The starting design is an antibody Fv, a heavy chain (HC) paired with a light chain (LC), and it has no well-defined position on its target, the bacterial large ribosomal subunit protein uL29. All structures and binding effects described here come from computation, and none has been measured.

Target: MRLDEIRAQDDADLEVVLQNSRRQLFEFRLKSATGENESPHHARQLRRTIARILTVLSERNQGIRGERPHVSE

Starting design: VH: EVQLVQSGAEVKKPGESLKISCKGSGYTKRSPFIGWVRQMPGKGLEWMGVIHLFLPFSRYSPSFQGQVTISADKSISTAYLQWSSLKASDTAMYYCARKERTSSERGSYHYHWVWGKGTTVTVSS VL: QSVLTQPPSASGTPGQRVTISCSGSSSIFEGNTLYWYQQLPGTAPKLFIYRTNERASGVPDRFSGSKSGTSASLAISGLRSEDEADYYCAAFDNLAMEAVFGTGTKVTVL

A model of the two together, with the target as the first chain:
Amino acid sequence: MRLDEIRAQDDADLEVVLQNSRRQLFEFRLKSATGENESPHHARQLRRTIARILTVLSERNQGIRGERPHVSE
Amino acid sequence: EVQLVQSGAEVKKPGESLKISCKGSGYTKRSPFIGWVRQMPGKGLEWMGVIHLFLPFSRYSPSFQGQVTISADKSISTAYLQWSSLKASDTAMYYCARKERTSSERGSYHYHWVWGKGTTVTVSS
Amino acid sequence: QSVLTQPPSASGTPGQRVTISCSGSSSIFEGNTLYWYQQLPGTAPKLFIYRTNERASGVPDRFSGSKSGTSASLAISGLRSEDEADYYCAAFDNLAMEAVFGTGTKVTVL
């Protein structure tokens, strides 16, 4: 998972992926509690994905690194 | 021009497995979503689901959840549609489509789907 | 479970105006843009109308789209034999990443 892949996408597409990643992480925690063994590597990947998306969205909201989605002309 | 190249026609028997592919020509990080659409002979278009080529995201239409597997290999910009055990009712045309954002005048964005040519799958005994 | 309903067929003679309706629930129409696709026999669907009423590149101006309430329409003025095809309306929910297709209308040129 590369940061440049995340930065290439608009906020709407990143929000879709963020919500899905959070849901998957919740499902991982539920499966671990019921004794269904899942790879800890997958959960680590999801947490990293969530963190990177949140970083990029925060940077855009603050104008850090000069990128901000256009709202209107 | 960005093209989707779908794998060739398949003739299979019930119970066999199958994996068909959809490769995007020209890598672009701005168009990472690949959707799949089924069209049974003489029928309309049915949305099956979507995958993100680079991030861990996929969604299935409820009628296809558990019936097929959608996957991707980002190193070759390729999405896959896979059956573990084909049924005669899987006989159909399968299109992949890439979500494309086009900027219109003045920076507005529009989304539409650019379609592959389709893969014919025939399942008969 | 959401459905966009179209008449199964429509027909006209060359030069006539043909209108194809597309109806669905208010939830489909309130949050989503409408699209129209043409599908010639044996080919993939081709985008004709997006954003309810915008023609895609290369689409003749005799094709027009409109929306009112929970109904959308595709009109073909000056019908030609090459317009004989299946036509589908569609809505795409970008947040849910789901498409809903209309039931399809076969246009026949008499």

Residues are numbered sequentially along each chain, without an antibody numbering scheme. Each candidate is made from, and compared with, the best design so far, called the parent.

What do HC K29D, F57R, R101P and Y111F do together?

Result: The set is predicted to be harmful. It alters charge in all three heavy-chain binding loops and puts a rigid proline into CDR-H3. Neither parent nor candidate docks reliably, so there are no contacts to explain the decline.

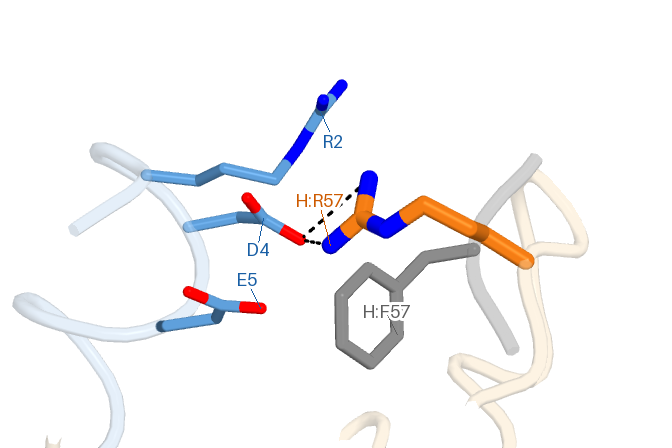
HC F57R near target R2, D4 and E5, with the parent laid onto the candidate's pose; in the close-ups, old side chains are gray, new ones orange and target residues blue. Dashes in these pictures mark polar contacts in a single prediction; the text counts only contacts that most of the models share.

What happens with HC F33Y and F57L?

Result: This pair is predicted to be neutral. Adding a hydroxyl in CDR-H1 and trading a ring for an aliphatic side chain in CDR-H2 leaves the binding position unresolved. The starting design remains the parent.

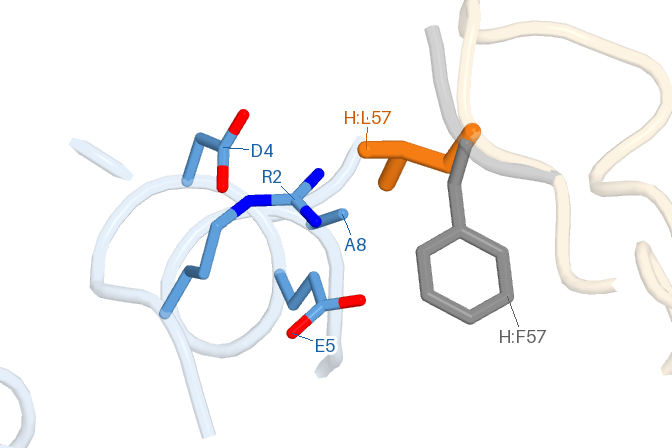
HC F57L near target R2, D4, E5 and A8, with the parent laid onto the candidate's pose.

How does a candidate with HC Y27L, F54Y, S58V and R106Q fare?

Result: The prediction is again neutral. These changes touch each heavy-chain loop and remove a positive charge from CDR-H3, but no dependable pose emerges and they are dropped.

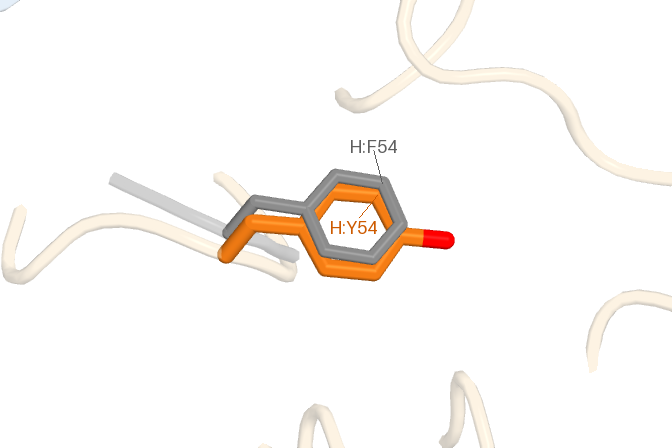
HC F54Y, with the parent laid onto the candidate's pose and no target residue close enough to draw.

What about HC F54V with R106S?

Result: Together they are predicted to be harmless, with no gain. Smaller side chains in CDR-H2 and CDR-H3 leave the placement as uncertain as before, and the parent stays.

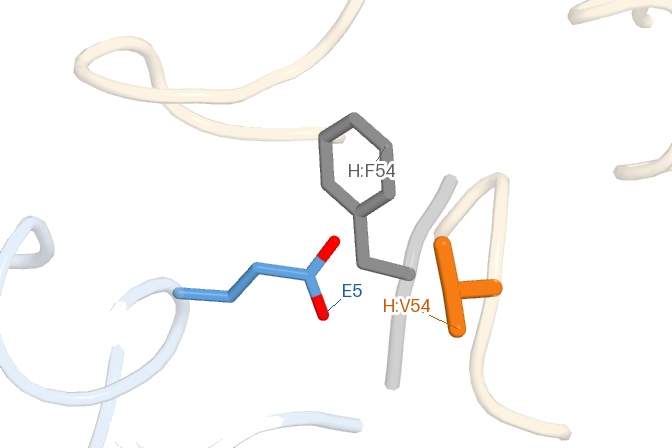
HC F54V with target E5.

What comes of pairing HC F57Y with LC L95V?

Result: The pairing comes out neutral in the prediction. An extra hydroxyl in CDR-H2 and a shorter hydrophobic side chain in CDR-L3 do not settle the antibody on the target, so neither is kept.

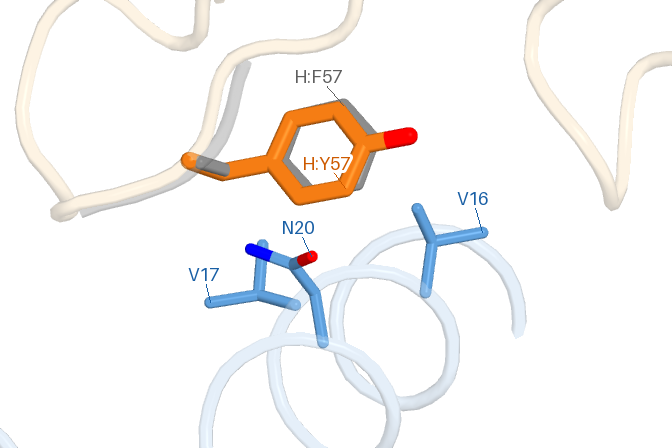
HC F57Y with target V16, V17 and N20.

What does HC R30T do alone?

Result: It is predicted to be harmless but brings no benefit. Replacing this long, positive CDR-H1 side chain with a small polar one still gives no reliable pose, and the change is set aside.

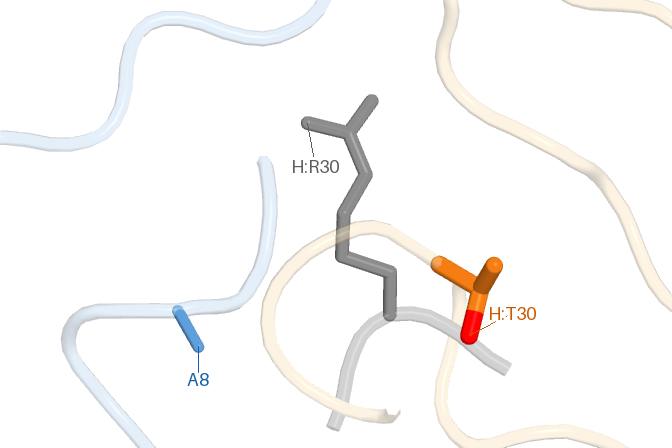
HC R30T with target A8.

What happens when HC P32N is combined with F57Y?

Result: The combination is predicted to be helpful, and it becomes the parent. A defined pose now appears. In CDR-H1, HC N32 hydrogen bonds to target Q9 and makes a backbone hydrogen bond with target D13. In CDR-H2, HC Y57 rests against V17 and N20 on a target helix.

Asparagine offers a polar side chain and a backbone NH, both of which proline lacks, and it allows the loop more freedom. Since F57Y gave no gain alongside LC L95V, P32N may be the decisive change, though it is never tested alone.

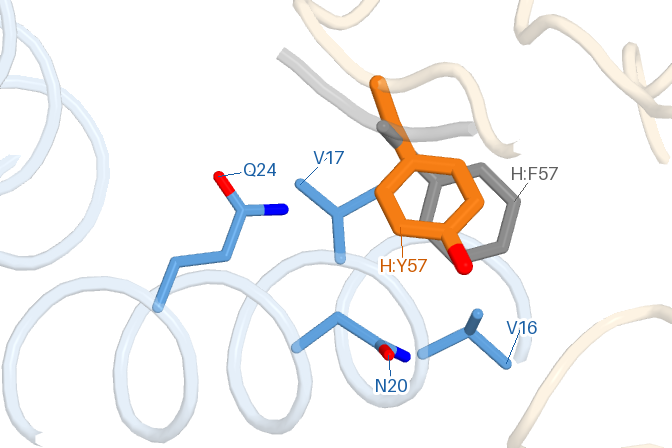
HC F57Y with target V16, V17, N20 and Q24.

How does the new parent respond to HC P56V and Y57K?

Result: They are predicted to be very harmful. In the parent, HC P56 lies against target M1 and T49, and HC Y57 covers target V17 and N20. The candidate has no reliable pose. Losing proline may loosen the loop, while lysine brings a charge to a partly hydrophobic surface, and either could be responsible.

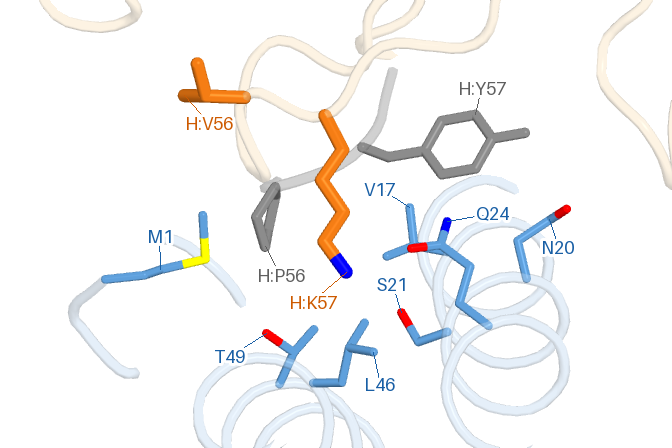
HC Y57K and P56V laid onto the parent's pose, with target M1, V17, N20, S21, Q24, L46 and T49.

What is the effect of HC L55P with Y111D?

Result: The predicted effect is severely harmful, and the defined pose disappears. HC L55 normally nestles among target M1, I6, Q9, D13, L14 and V17. HC Y111, in CDR-H3, hydrogen bonds to target D10 and leans on target A12, V71 and E73. Proline probably cannot fill leucine's place, and aspartate would put a negative charge beside acidic residues. The two costs cannot be separated here.

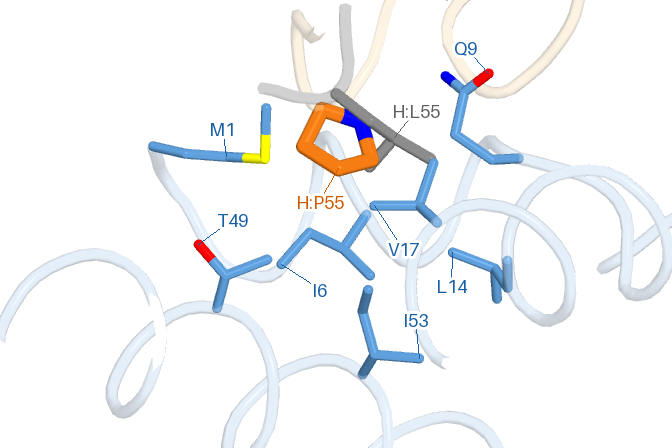
HC L55P laid onto the parent's pose, with target M1, I6, Q9, L14, V17, T49 and I53.

What do HC F54R and L55V do?

Result: This pair is predicted to be harmful, and the antibody docks differently. HC position 54 moves from target Q9 to M1. HC V55 sits against target V16, V17 and N20, away from much of the patch that leucine occupied. Valine may be too short to anchor the loop there, although the new arginine could also drive the shift.

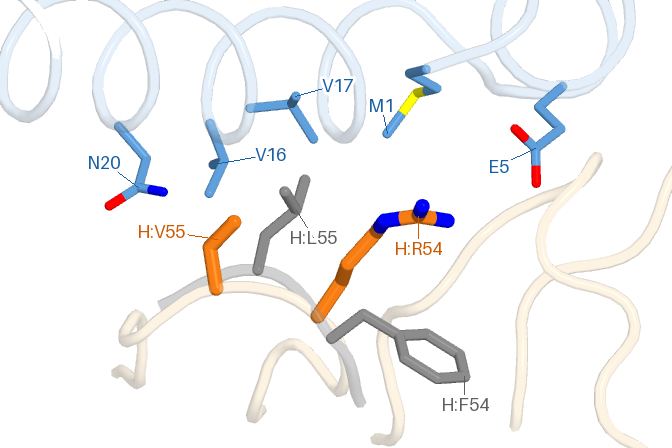
HC L55V and F54R near target M1, E5, V16, V17 and N20, with the parent laid onto the candidate's pose.

What does HC F33Y do by itself on this parent?

Result: This single change is predicted to be very harmful. HC F33 presses against target D13 and V16, and with tyrosine the pose is no longer dependable. The likely reading is a snug site with no room or suitable partner for the hydroxyl. F33Y was part of a neutral pair earlier, but that parent had no defined interface to lose.

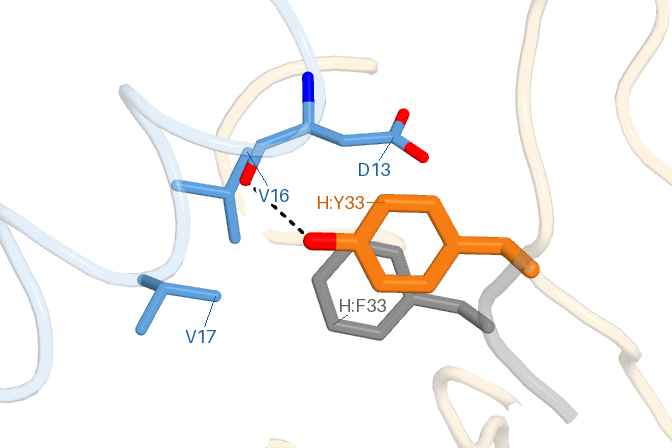
HC F33Y with target D13, V16 and V17.

How do HC S31P, F33W, Y57W and Y111F fare as a group?

Result: The prediction marks them as strongly harmful, with no stable placement left. The changes remove the hydroxyls of HC S31 and Y111, which hydrogen bond to target D13 and D10 respectively. They also put bulkier rings where the parent meets target V16 and V17. Crowding at HC position 33 would fit the tyrosine result, but any of the four could contribute.

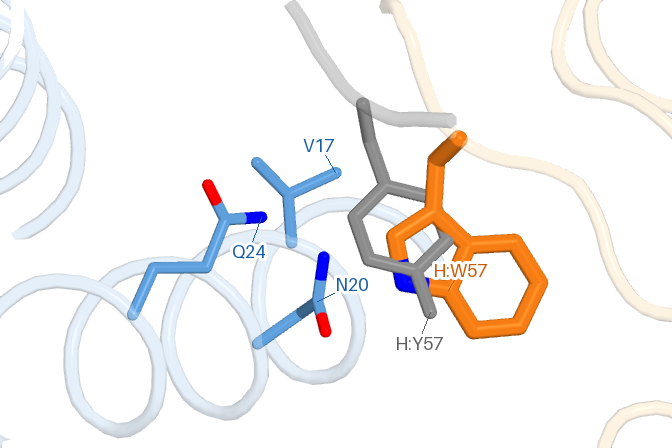
HC Y57W with target V17, N20 and Q24.

What happens with HC N32F and LC N94E?

Result: Overall they are predicted to be neutral, and the parent stays. HC F32 keeps the backbone hydrogen bond with target D13 but only leans on target Q9, where asparagine hydrogen bonded. LC position 94, in CDR-L3, goes from grazing target V16 and E73 to grazing V16 alone.

Elsewhere, HC Y57 gains contact with target V16. HC Y109 loses its backbone hydrogen bond with target S72, HC Y111 leaves target V71, and LC L95 leaves target Q19.

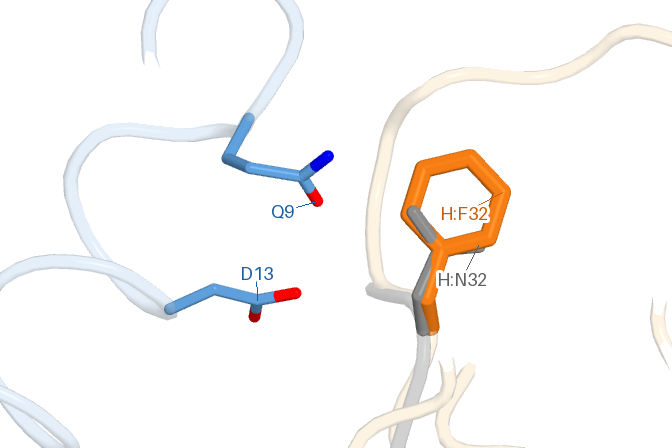
HC N32F with target Q9 and D13.

What about HC L53P, F54I, Y57F and Y109R?

Result: This set is predicted to be harmful, and it changes the pose. HC position 53 makes no lasting contact before or after, position 54 loses target Q9, and position 57 moves from target V17 and N20 to E5. HC R109 only brushes target A12, where tyrosine had a backbone bond with target S72. The new proline might reshape CDR-H2, but no single cause is isolated.

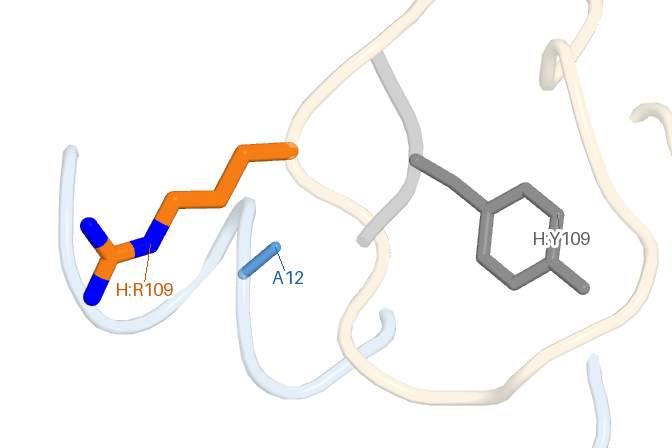
HC Y109R near target A12, with the parent laid onto the candidate's pose.

What is the effect of HC Y109F alone?

Result: Removing this hydroxyl is predicted to be harmless, without being an improvement. The backbone bond with target S72 gives way to a glancing contact with target E73, and HC Y111 loses both its hydrogen bond to target D10 and its contact with target V71. These CDR-H3 contacts appear dispensable in this setting. The parent keeps its tyrosine.

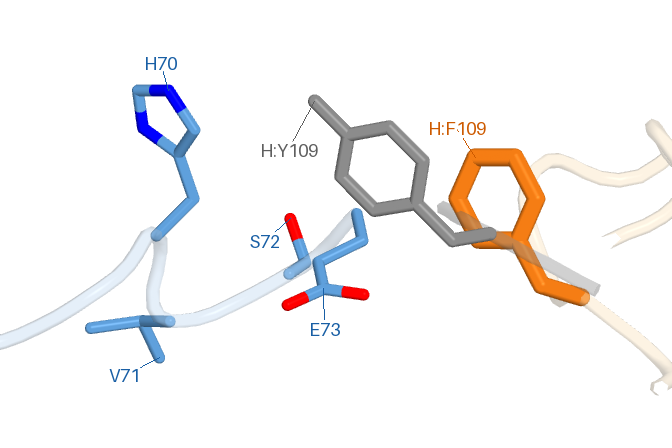
HC Y109F with target H70, V71, S72 and E73.

What does LC N94E do alone?

Result: It is predicted to be helpful and is carried forward. The glutamate just skims target V16, and the faint contact with target E73 is gone. As before, HC Y57 gains target V16, while HC Y109, HC Y111 and LC L95 lose their contacts with target S72, V71 and Q19 respectively. A slight resettling toward the helix is possible, but the contacts do not clearly explain the gain.

Because the same change was neutral when paired with HC N32F, that phenylalanine probably carries a cost, perhaps the lost hydrogen bond to target Q9.

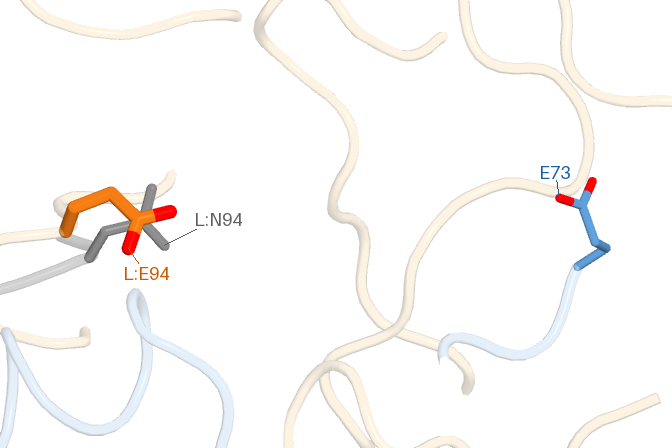
LC N94E with target E73.

How does this parent respond to HC K29S, R30T, F54V and S58L?

Result: The four together are predicted to be helpful, giving a new parent. HC position 29 trades a faint contact with target H70 for one with V71, and position 30 stops brushing target D10 and D13. HC V54 lies against target Q9 as phenylalanine did, and position 58 has no lasting contact either way.

These small differences do not account for the gain. Trimming large side chains at the rim may let the loops sit better, but no one change can take the credit.

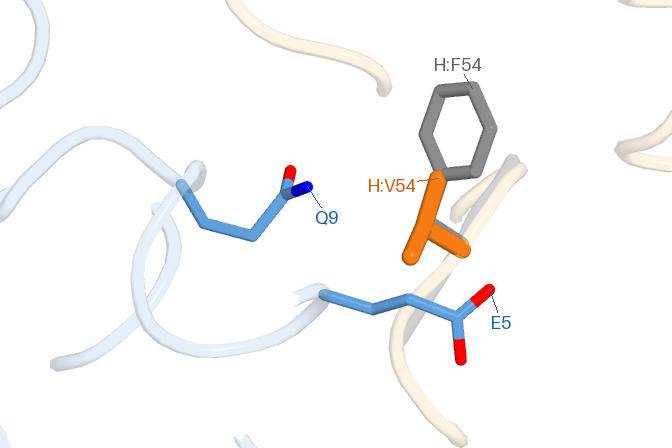
HC F54V with target E5 and Q9.

What do HC H52A and L55F do together?

Result: They are predicted to be very harmful, leaving no trustworthy pose. In the parent, HC H52 sits against target Q9 and D13 and hydrogen bonds to D13, a bond that alanine's side chain cannot make. Phenylalanine may also be too bulky for leucine's place among target M1, I6, L14 and V17. Both changes are discarded.

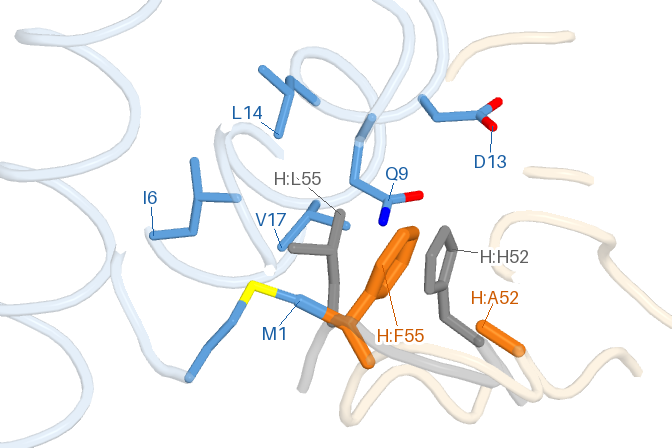
HC L55F and H52A with target M1, I6, Q9, D13, L14 and V17.

The best design carries HC K29S, R30T, P32N, F54V, F57Y and S58L, plus LC N94E. It is predicted to be far better than the start, with moderate confidence in its interface.

Final design: VH: EVQLVQSGAEVKKPGESLKISCKGSGYTSTSNFIGWVRQMPGKGLEWMGVIHLVLPYLRYSPSFQGQVTISADKSISTAYLQWSSLKASDTAMYYCARKERTSSERGSYHYHWVWGKGTTVTVSS VL: QSVLTQPPSASGTPGQRVTISCSGSSSIFEGNTLYWYQQLPGTAPKLFIYRTNERASGVPDRFSGSKSGTSASLAISGLRSEDEADYYCAAFDELAMEAVFGTGTKVTVL

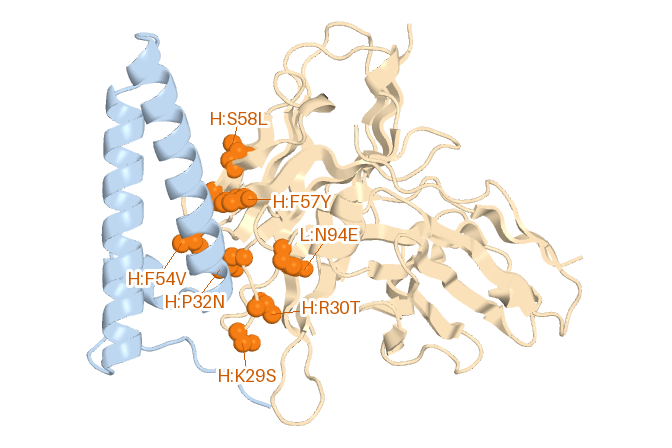
The whole final complex, with the target pale blue, the binder pale orange and side chains that differ from the start as orange spheres.

For this target, the predictions favor a binder that gathers hydrogen-bonding groups around target D13 and covers the hydrophobic surface beside it. HC S31, the backbone at HC N32 and HC H52 all bond to D13, and the asparagine also bonds to target Q9. HC L55 fills the patch around target M1, I6, L14 and V17, flanked by HC P56 and the ring of HC Y57. HC F33 and LC M97 meet target V16, while a small valine suffices at HC position 54. Glutamate is favored at LC position 94, despite making little contact.

Around the edge, salt bridges join HC R101 to target D10 and framework residue HC K74 to target E5. HC Y111 also hydrogen bonds to target D10, and HC R101 and Y109 lie against target V71, though contacts with the target's tail seem adjustable. HC R59 sits near the like charge of target R23, a possible weakness that remains untested.

The clearest thing to avoid is a ring larger than phenylalanine at HC position 33. The predictions also argue against replacing HC L55 or disturbing HC H52, P56 and Y57, although that evidence comes from candidates with several changes at once.